User: The target is a DUF1330 domain-containing protein from Bacteroidota: MLYYTQIVFVKEGQEAVFHAFEDQVLPLLERHKGTLLYRVRPDTASVLTTTLGHPYEIHLVSFPDRTDFESYRDDPERRQHITLKDTSVERILLVEGRRL

The starting nanobody, numbered sequentially, is: EVQLVESGGGLVQPGGSLRLSCAASGRTLSNYWMAWYRQAPGKGRELVAGIFSSGRTSYADSVKGRFTISRDNAKNTLYLQMNSLRPEDTAVYYCVAEHIPYLGRGTLVLFGPIYWGQGTLVTVSS

Folding the sequences together gives this model.
Amino acid sequence: MLYYTQIVFVKEGQEAVFHAFEDQVLPLLERHKGTLLYRVRPDTASVLTTTLGHPYEIHLVSFPDRTDFESYRDDPERRQHITLKDTSVERILLVEGRRL
Amino acid sequence: EVQLVESGGGLVQPGGSLRLSCAASGRTLSNYWMAWYRQAPGKGRELVAGIFSSGRTSYADSVKGRFTISRDNAKNTLYLQMNSLRPEDTAVYYCVAEHIPYLGRGTLVLFGPIYWGQGTLVTVSS
Repeated sequence: MLYYTQIVFVKEGQEAVFHAFEDQVLPLLERHKGTLLYRVRPDTASVLTTTLGHPYEIHLVSFPDRTDFESYRDDPERRQHITLKDTSVERILLVEGRRL
Repeated sequence: EVQLVESGGGLVQPGGSLRLSCAASGRTLSNYWMAWYRQAPGKGRELVAGIFSSGRTSYADSVKGRFTISRDNAKNTLYLQMNSLRPEDTAVYYCVAEHIPYLGRGTLVLFGPIYWGQGTLVTVSS
């Protein structure tokens, strides 16, 4: 089982476009054996310390192995929405890990 | 900085063929996912075909069996062979590239940016 921490930074004023992207792509996780374990949208006051900027959302997602994550990332239906991602997302930081 | 320049569009009769090219400059794109998207008048951009650095390909159902995506890493060029063209294939075709970073445990990776070409017009009509 692999765990992916994703930290999403959204372009100012593009939050609704990002939500539209999420509405299209998050349901696809199950197709690839992905599970959304945690999804938080911190407000400004909740970000106590950062050197990376203020995240818009933080996700924890699990997949059985890396090929399942890669099949989700590469899903043509997910890729169909690339303009929503490109318009709204400033950057995404991702860490792959496993439970020790 | 990556720049993508499409060429090979034009007017063709139904049933005809065209080959699109996308010349990349600024970086070698061998480690990039590359793709063709198209935009018909009054519609959003849709994925036509994609190719990964591994050589794995994917196609929209509407073009399977008619279109072939390929890349030449030595020339830093992406291709789309379009056969059996139909009027509904009429669109501006865009070349797209995205760096797909290596994934390893404990590795912090950054996704993006996404690069787009300016587009090449394909018109399929009698």

Model: The structures and binding effects described here may be plausible, but they are computed, not measured.

User: What does the binder mutation Trp33→Lys do?

Model: Trp33, in CDR1, rests against the target's Arg79 and Ile82. The mutant is a far poorer predicted binder and has no reliable pose. Lysine probably gives up broad packing while bringing a positive charge near Arg79.

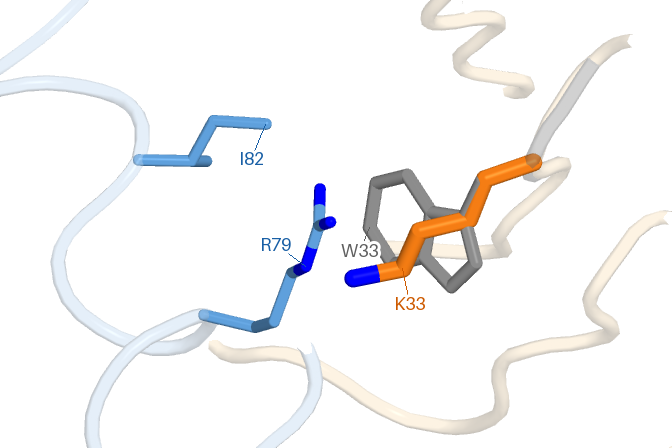
Trp33→Lys is overlaid on the earlier pose, with the old side chain gray, the new one orange, and target Arg79 and Ile82 blue. Only one of the repeated predictions is pictured each time, with dashes for its possible hydrogen bonds; the text follows the consensus of the predictions, so the two can differ.

User: What about Glu98→Ile with Phe111→Tyr?

Model: In CDR3, Glu98 forms salt bridges with target Arg79 and Lys85, while Phe111 pairs with the backbone of target Ile92 and contacts Ile92 and Leu94. The modelled interface deteriorates sharply, leaving no trustworthy placement. Losing the salt bridges is a likely cause, though neither mutation is tested alone.

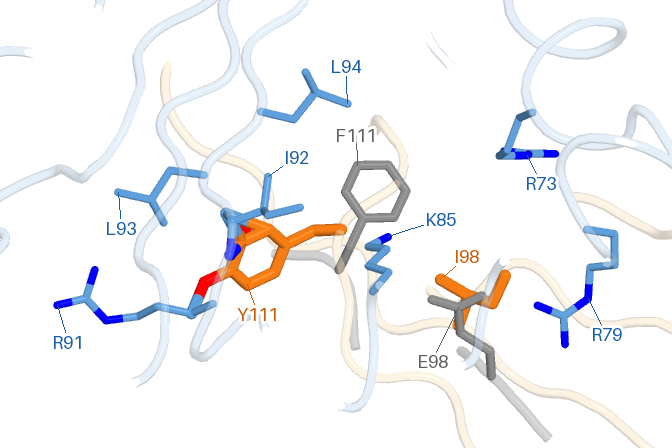
Glu98→Ile and Phe111→Tyr appear with target Arg79, Lys85, Ile92 and Leu94.

User: And Phe52→Leu with Gly104→Pro?

Model: Phe52 in CDR2 lies against target Asp74, and Gly104 in CDR3 grazes target Arg66 and Glu96. Predicted binding is about the same. Leucine keeps the Asp74 contact, and binder Arg56 loses its salt bridge there, perhaps offset by new contacts from binder Leu103.

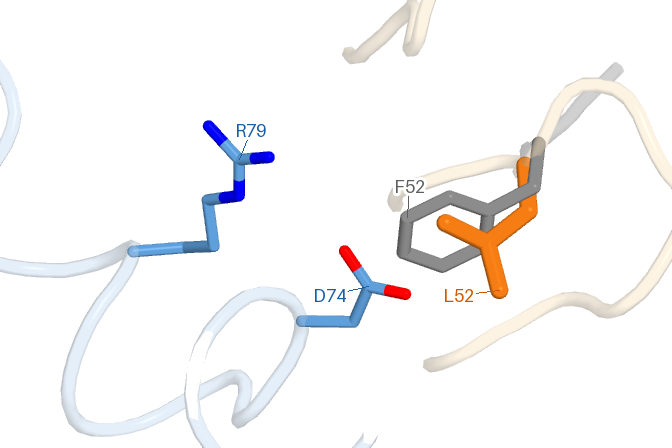
Phe52→Leu appears beside target Asp74 and Arg79.

User: How does Trp33→Gln fare?

Model: Replacing the ring that meets target Arg79 and Ile82 is predicted to impair binding, and the pose is uncertain. Glutamine is neutral, which suggests that tryptophan's packing matters apart from any charge effect.

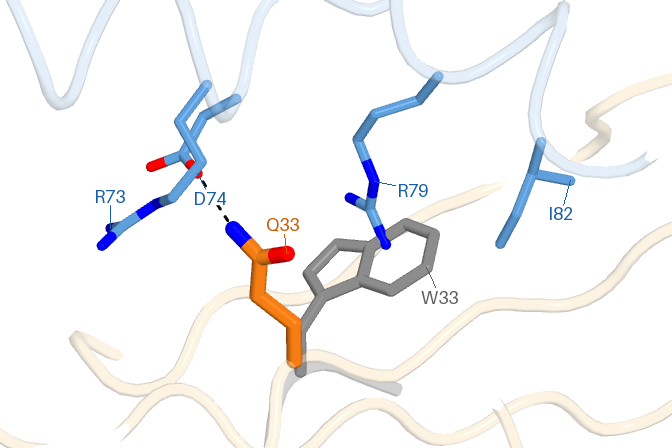
Trp33→Gln is shown near target Arg79 and Ile82.

User: What happens with Gly106→Tyr?

Model: This CDR3 glycine makes a backbone hydrogen bond with target Glu96. The mutant is level by the score. Tyrosine finds no lasting contact and the bond is lost, so that bond seems dispensable here.

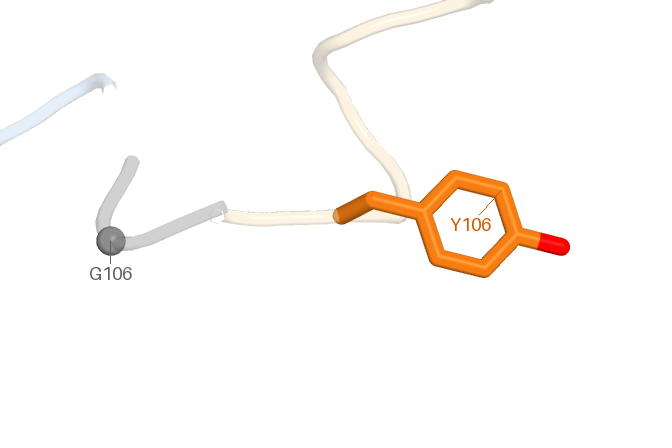
Gly106→Tyr is shown with the earlier binder overlaid on the new pose and no target residue nearby.

User: And Ile100→Thr?

Model: Ile100, in CDR3, leans on target Arg73. Predicted binding hardly changes. Threonine only brushes target Arg79, so the original packing probably contributes little.

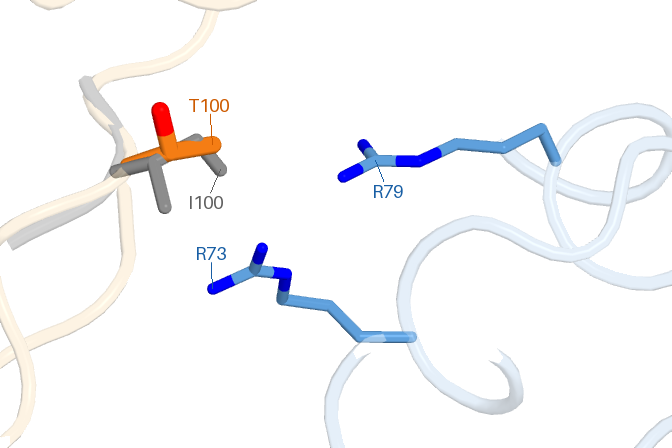
Ile100→Thr appears with target Arg73 and Arg79.

User: What about Leu103→Ile with Val109→Leu?

Model: In CDR3, Leu103 touches target Phe69, and Val109 holds target Leu94 through packing and a backbone bond. The pair is neutral by the score. Ile103 adds contacts with target Arg66 and Glu96 while Leu109 nearly lets go of Leu94, so gains and losses may cancel.

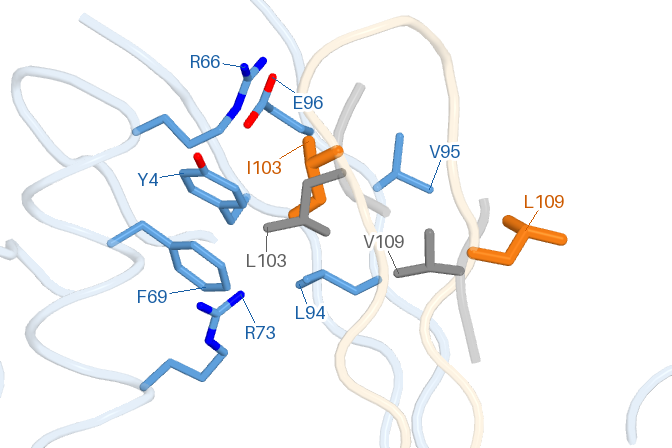
Leu103→Ile and Val109→Leu are drawn with target Arg66, Phe69, Leu94 and Glu96.

User: And Leu108→Ile with Ile114→Val?

Model: Also in CDR3, Leu108 meets target Val95, and Ile114 meets Ile82 and Asp86 on a target helix. Predicted binding is similar, so the starting design remains the current lead. Both replacements keep those contacts, as one might expect of related aliphatic side chains, and Ile108 also reaches target Leu93.

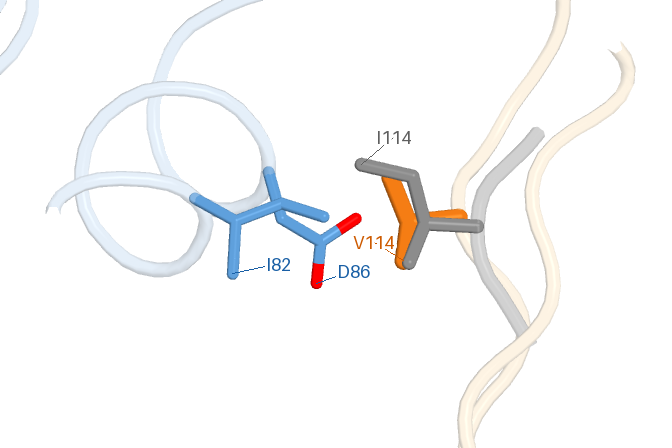
Ile114→Val is shown beside target Ile82 and Asp86.

User: What does Phe52→Asn do?

Model: It removes the ring lying against target Asp74. The mutant is a far better predicted binder and becomes the current lead. Asn52 only skims Asp74. Binder Leu103 gains a backbone bond to target Arg66 and binder Arg56 loses its salt bridge, but both also happen in the Leu52 mutant, so the contacts explain little. A small polar residue may suit the charged aspartate better than either hydrophobic one.

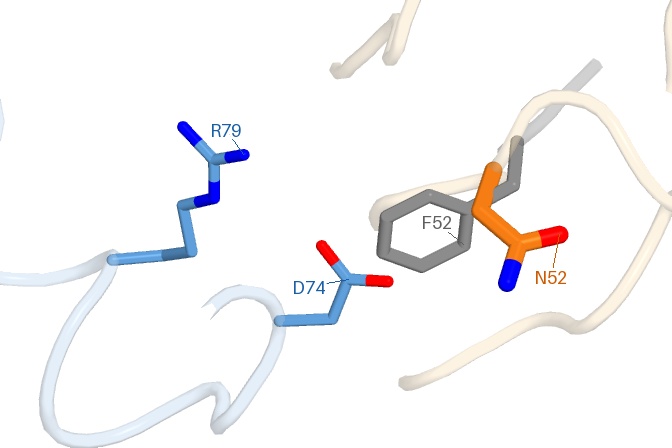
Phe52→Asn appears beside target Asp74 and Arg79.

User: How about Ile114→Asn?

Model: Ile114 sits against target Ile82 and Asp86. This mutant is inferior to the current lead by the score. Asparagine hydrogen-bonds to Asp86 but gives up Ile82, suggesting that the hydrophobic contact is worth more.

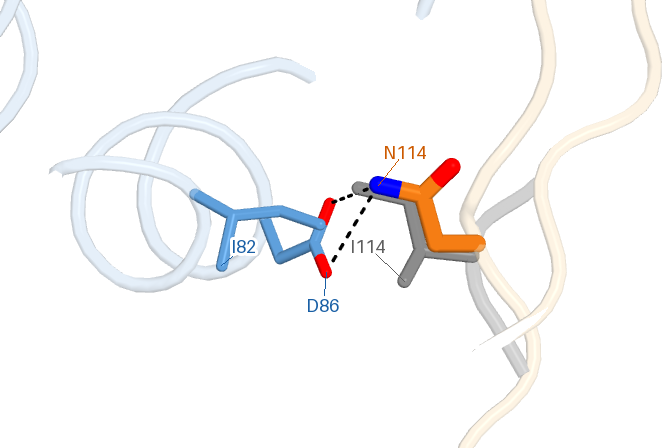
Ile114→Asn is drawn with target Ile82 and Asp86.

User: And Phe111→Ile?

Model: In the current lead, Phe111 bonds to the backbone of target Ile92 but packs only against Leu94. The mutation is predicted to improve binding and is kept. Isoleucine retains the bond and nestles against both residues, so its branched shape probably fits this strand better.

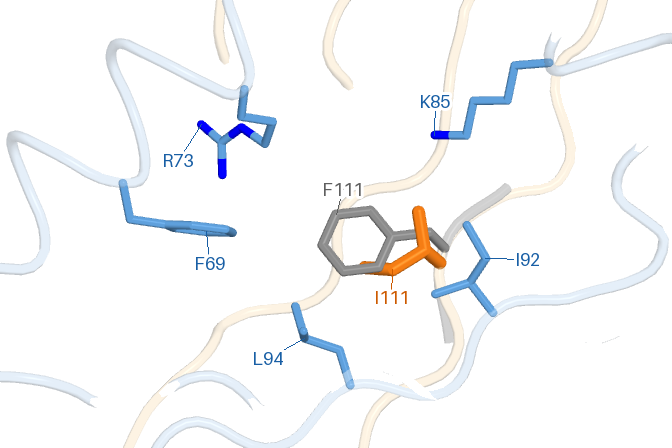
Phe111→Ile is shown near target Ile92 and Leu94.

User: What about Arg105→Val with Thr107→Arg?

Model: In the current lead's CDR3, Arg105 has no stable contact, and Thr107 lightly touches target Leu94, Val95 and Glu96. The modelled interface improves, and both mutations are carried forward. Val105 makes a backbone hydrogen bond to target Glu96 and lies along Glu96, Gly97 and Arg98, while Arg107 stays peripheral. That packing, and removing a positive charge near Arg98, may help, but neither mutation can be credited alone.

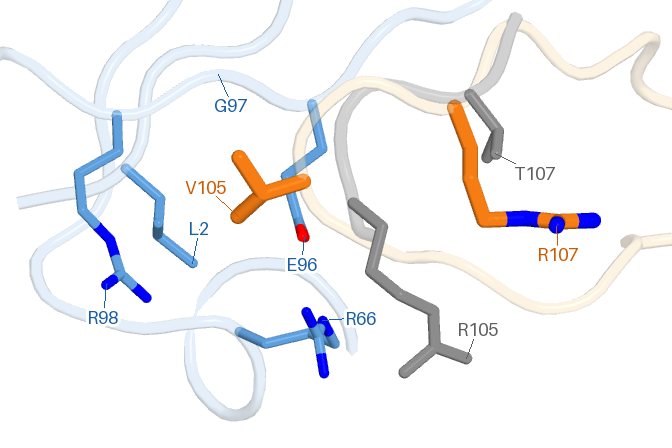
Arg105→Val and Thr107→Arg appear with target Glu96, Gly97 and Arg98.

User: How does Ser58→Val compare?

Model: Ser58, in CDR2, touches target Pro76. Predicted binding is essentially unchanged, so serine stays. Valine makes the same contact, and its extra bulk apparently adds little.

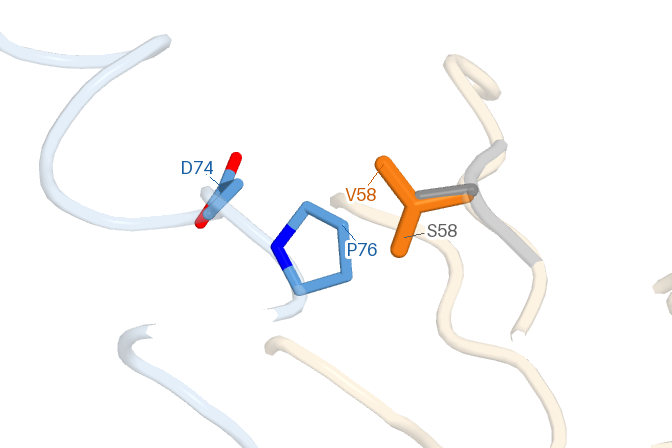
Ser58→Val is drawn near target Asp74 and Pro76.

User: And Ile114→Trp?

Model: Ile114 still contacts target Ile82 and Asp86. The mutant is a poorer predicted binder. Tryptophan keeps Ile82 but trades Asp86 for Lys85, and binder Leu110 loses target Leu93. The ring may be too large for a site that accepts isoleucine or valine.

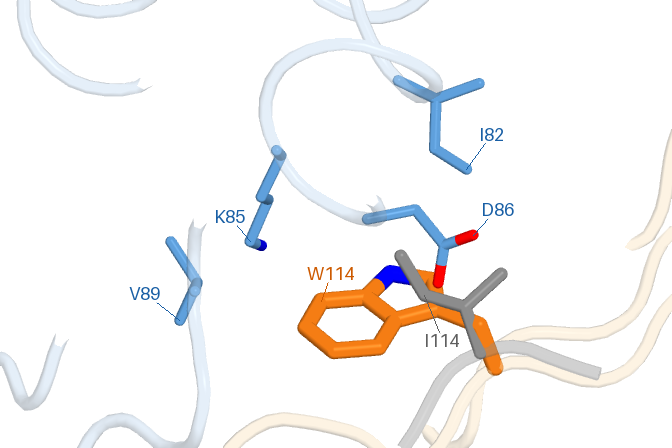
Ile114→Trp appears among target Ile82, Lys85, Asp86 and Val89.

User: What happens with Tyr102→Pro and Arg107→Lys?

Model: Tyr102, in CDR3, has no persistent target contact, and Arg107 only grazes target Leu94 through Glu96. The mutant is superior by the score and becomes the current lead. Its contacts are unchanged and do not explain the gain. Proline might stiffen the loop, but its effect cannot be separated from lysine's.

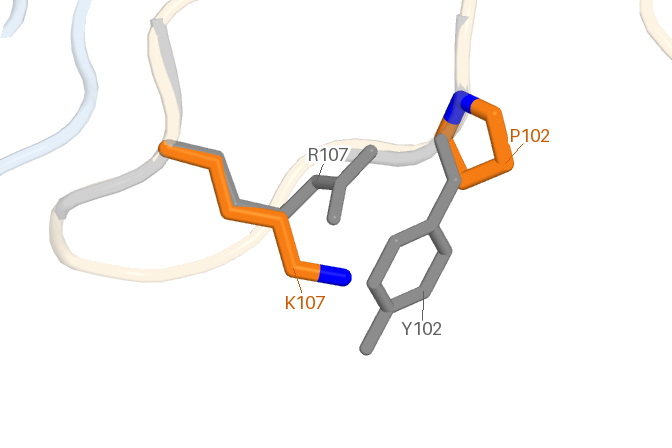
Tyr102→Pro and Arg107→Lys are shown with no target residue close enough to draw.

User: What about Ser58→Ile with Glu98→Arg?

Model: Ser58 meets target Pro76, and Glu98 pairs with target Arg79 and Lys85. The combination is predicted to impair binding severely. Ile58 keeps Pro76 and adds Arg79, but the binder's new Arg98 faces two positive residues. Repulsion in place of salt bridges is the likeliest cause, though Ile58 may contribute. Binder Asn52 also loses a hydrogen bond to target Asp74 that it makes in the current lead.

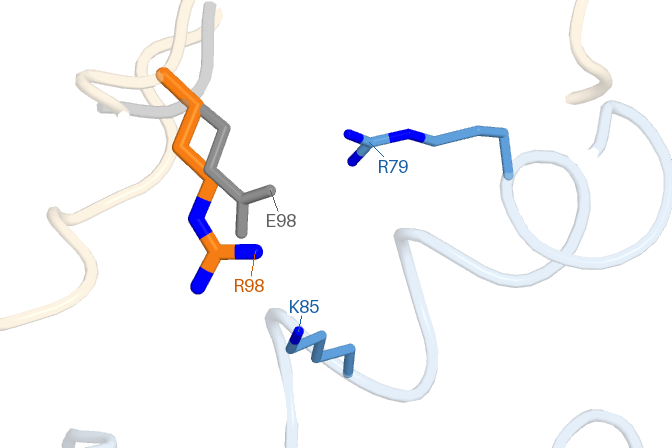
Glu98→Arg is drawn beside target Arg79 and Lys85.

User: And Trp33→Asp with Ile111→Asp?

Model: Trp33 rests on target Arg79, and Ile111 on target Ile92 and Leu94. The mutant is far inferior by the score. Asp33 sits near the like charge of target Asp74. Asp111 gains a salt bridge with target Lys85 but loses Leu94, and binder Glu98 loses its bridge to Arg79. Lost packing and repulsion probably outweigh the new pairing, with each mutation's share unknown.

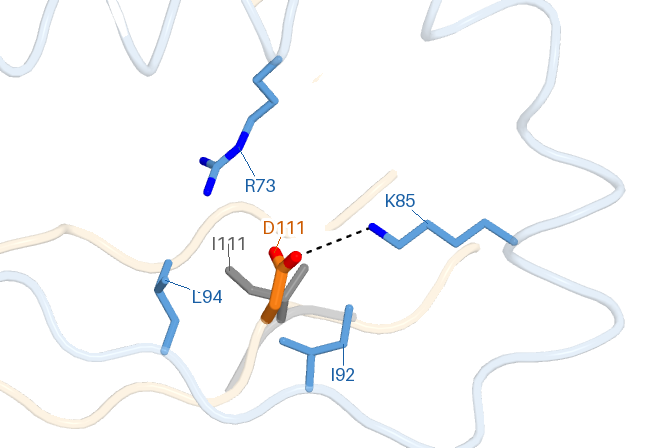
Ile111→Asp appears with target Arg73, Lys85, Ile92 and Leu94.

User: Which design ranks highest overall?

Model: The one carrying Phe52→Asn, Tyr102→Pro, Arg105→Val, Thr107→Lys and Phe111→Ile. It is a far better predicted binder than the start, with a confidently modelled interface.

Its sequence is: EVQLVESGGGLVQPGGSLRLSCAASGRTLSNYWMAWYRQAPGKGRELVAGINSSGRTSYADSVKGRFTISRDNAKNTLYLQMNSLRPEDTAVYYCVAEHIPPLGVGKLVLIGPIYWGQGTLVTVSS

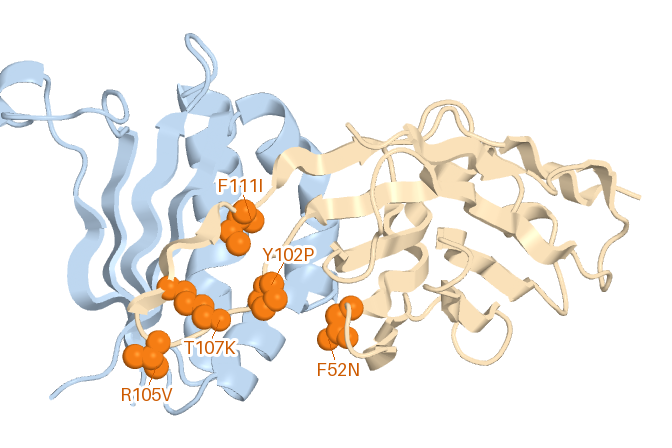
The whole complex shows the target in pale blue, the binder in pale orange, and side chains that differ from the start as orange spheres.

User: What does this target want from a binder?

Model: The predictions favor a CDR3 that runs along the target's strand, with binder residues 106, 109 and 111 bonding to the backbones of Glu96, Leu94 and Ile92. Aliphatic side chains suit this stretch, notably isoleucine at 111. Val105, Pro102 and Lys107 are favored too, though only as parts of paired mutations.

Against the target's helices, they favor tryptophan at binder position 33 on Arg79, glutamate at 98 between Arg79 and Lys85, asparagine at 52 beside Asp74, and a medium aliphatic residue at 114 on Ile82. The binder's framework residues Tyr37, Arg45, Leu47 and Trp116 add hydrogen bonds, but no mutant tests them.

Binder positions 58, 100 and 106 appear to tolerate some change. The predictions argue against smaller polar or charged residues at 33, losing the negative charge at 98, and polar or bulky replacements at 114.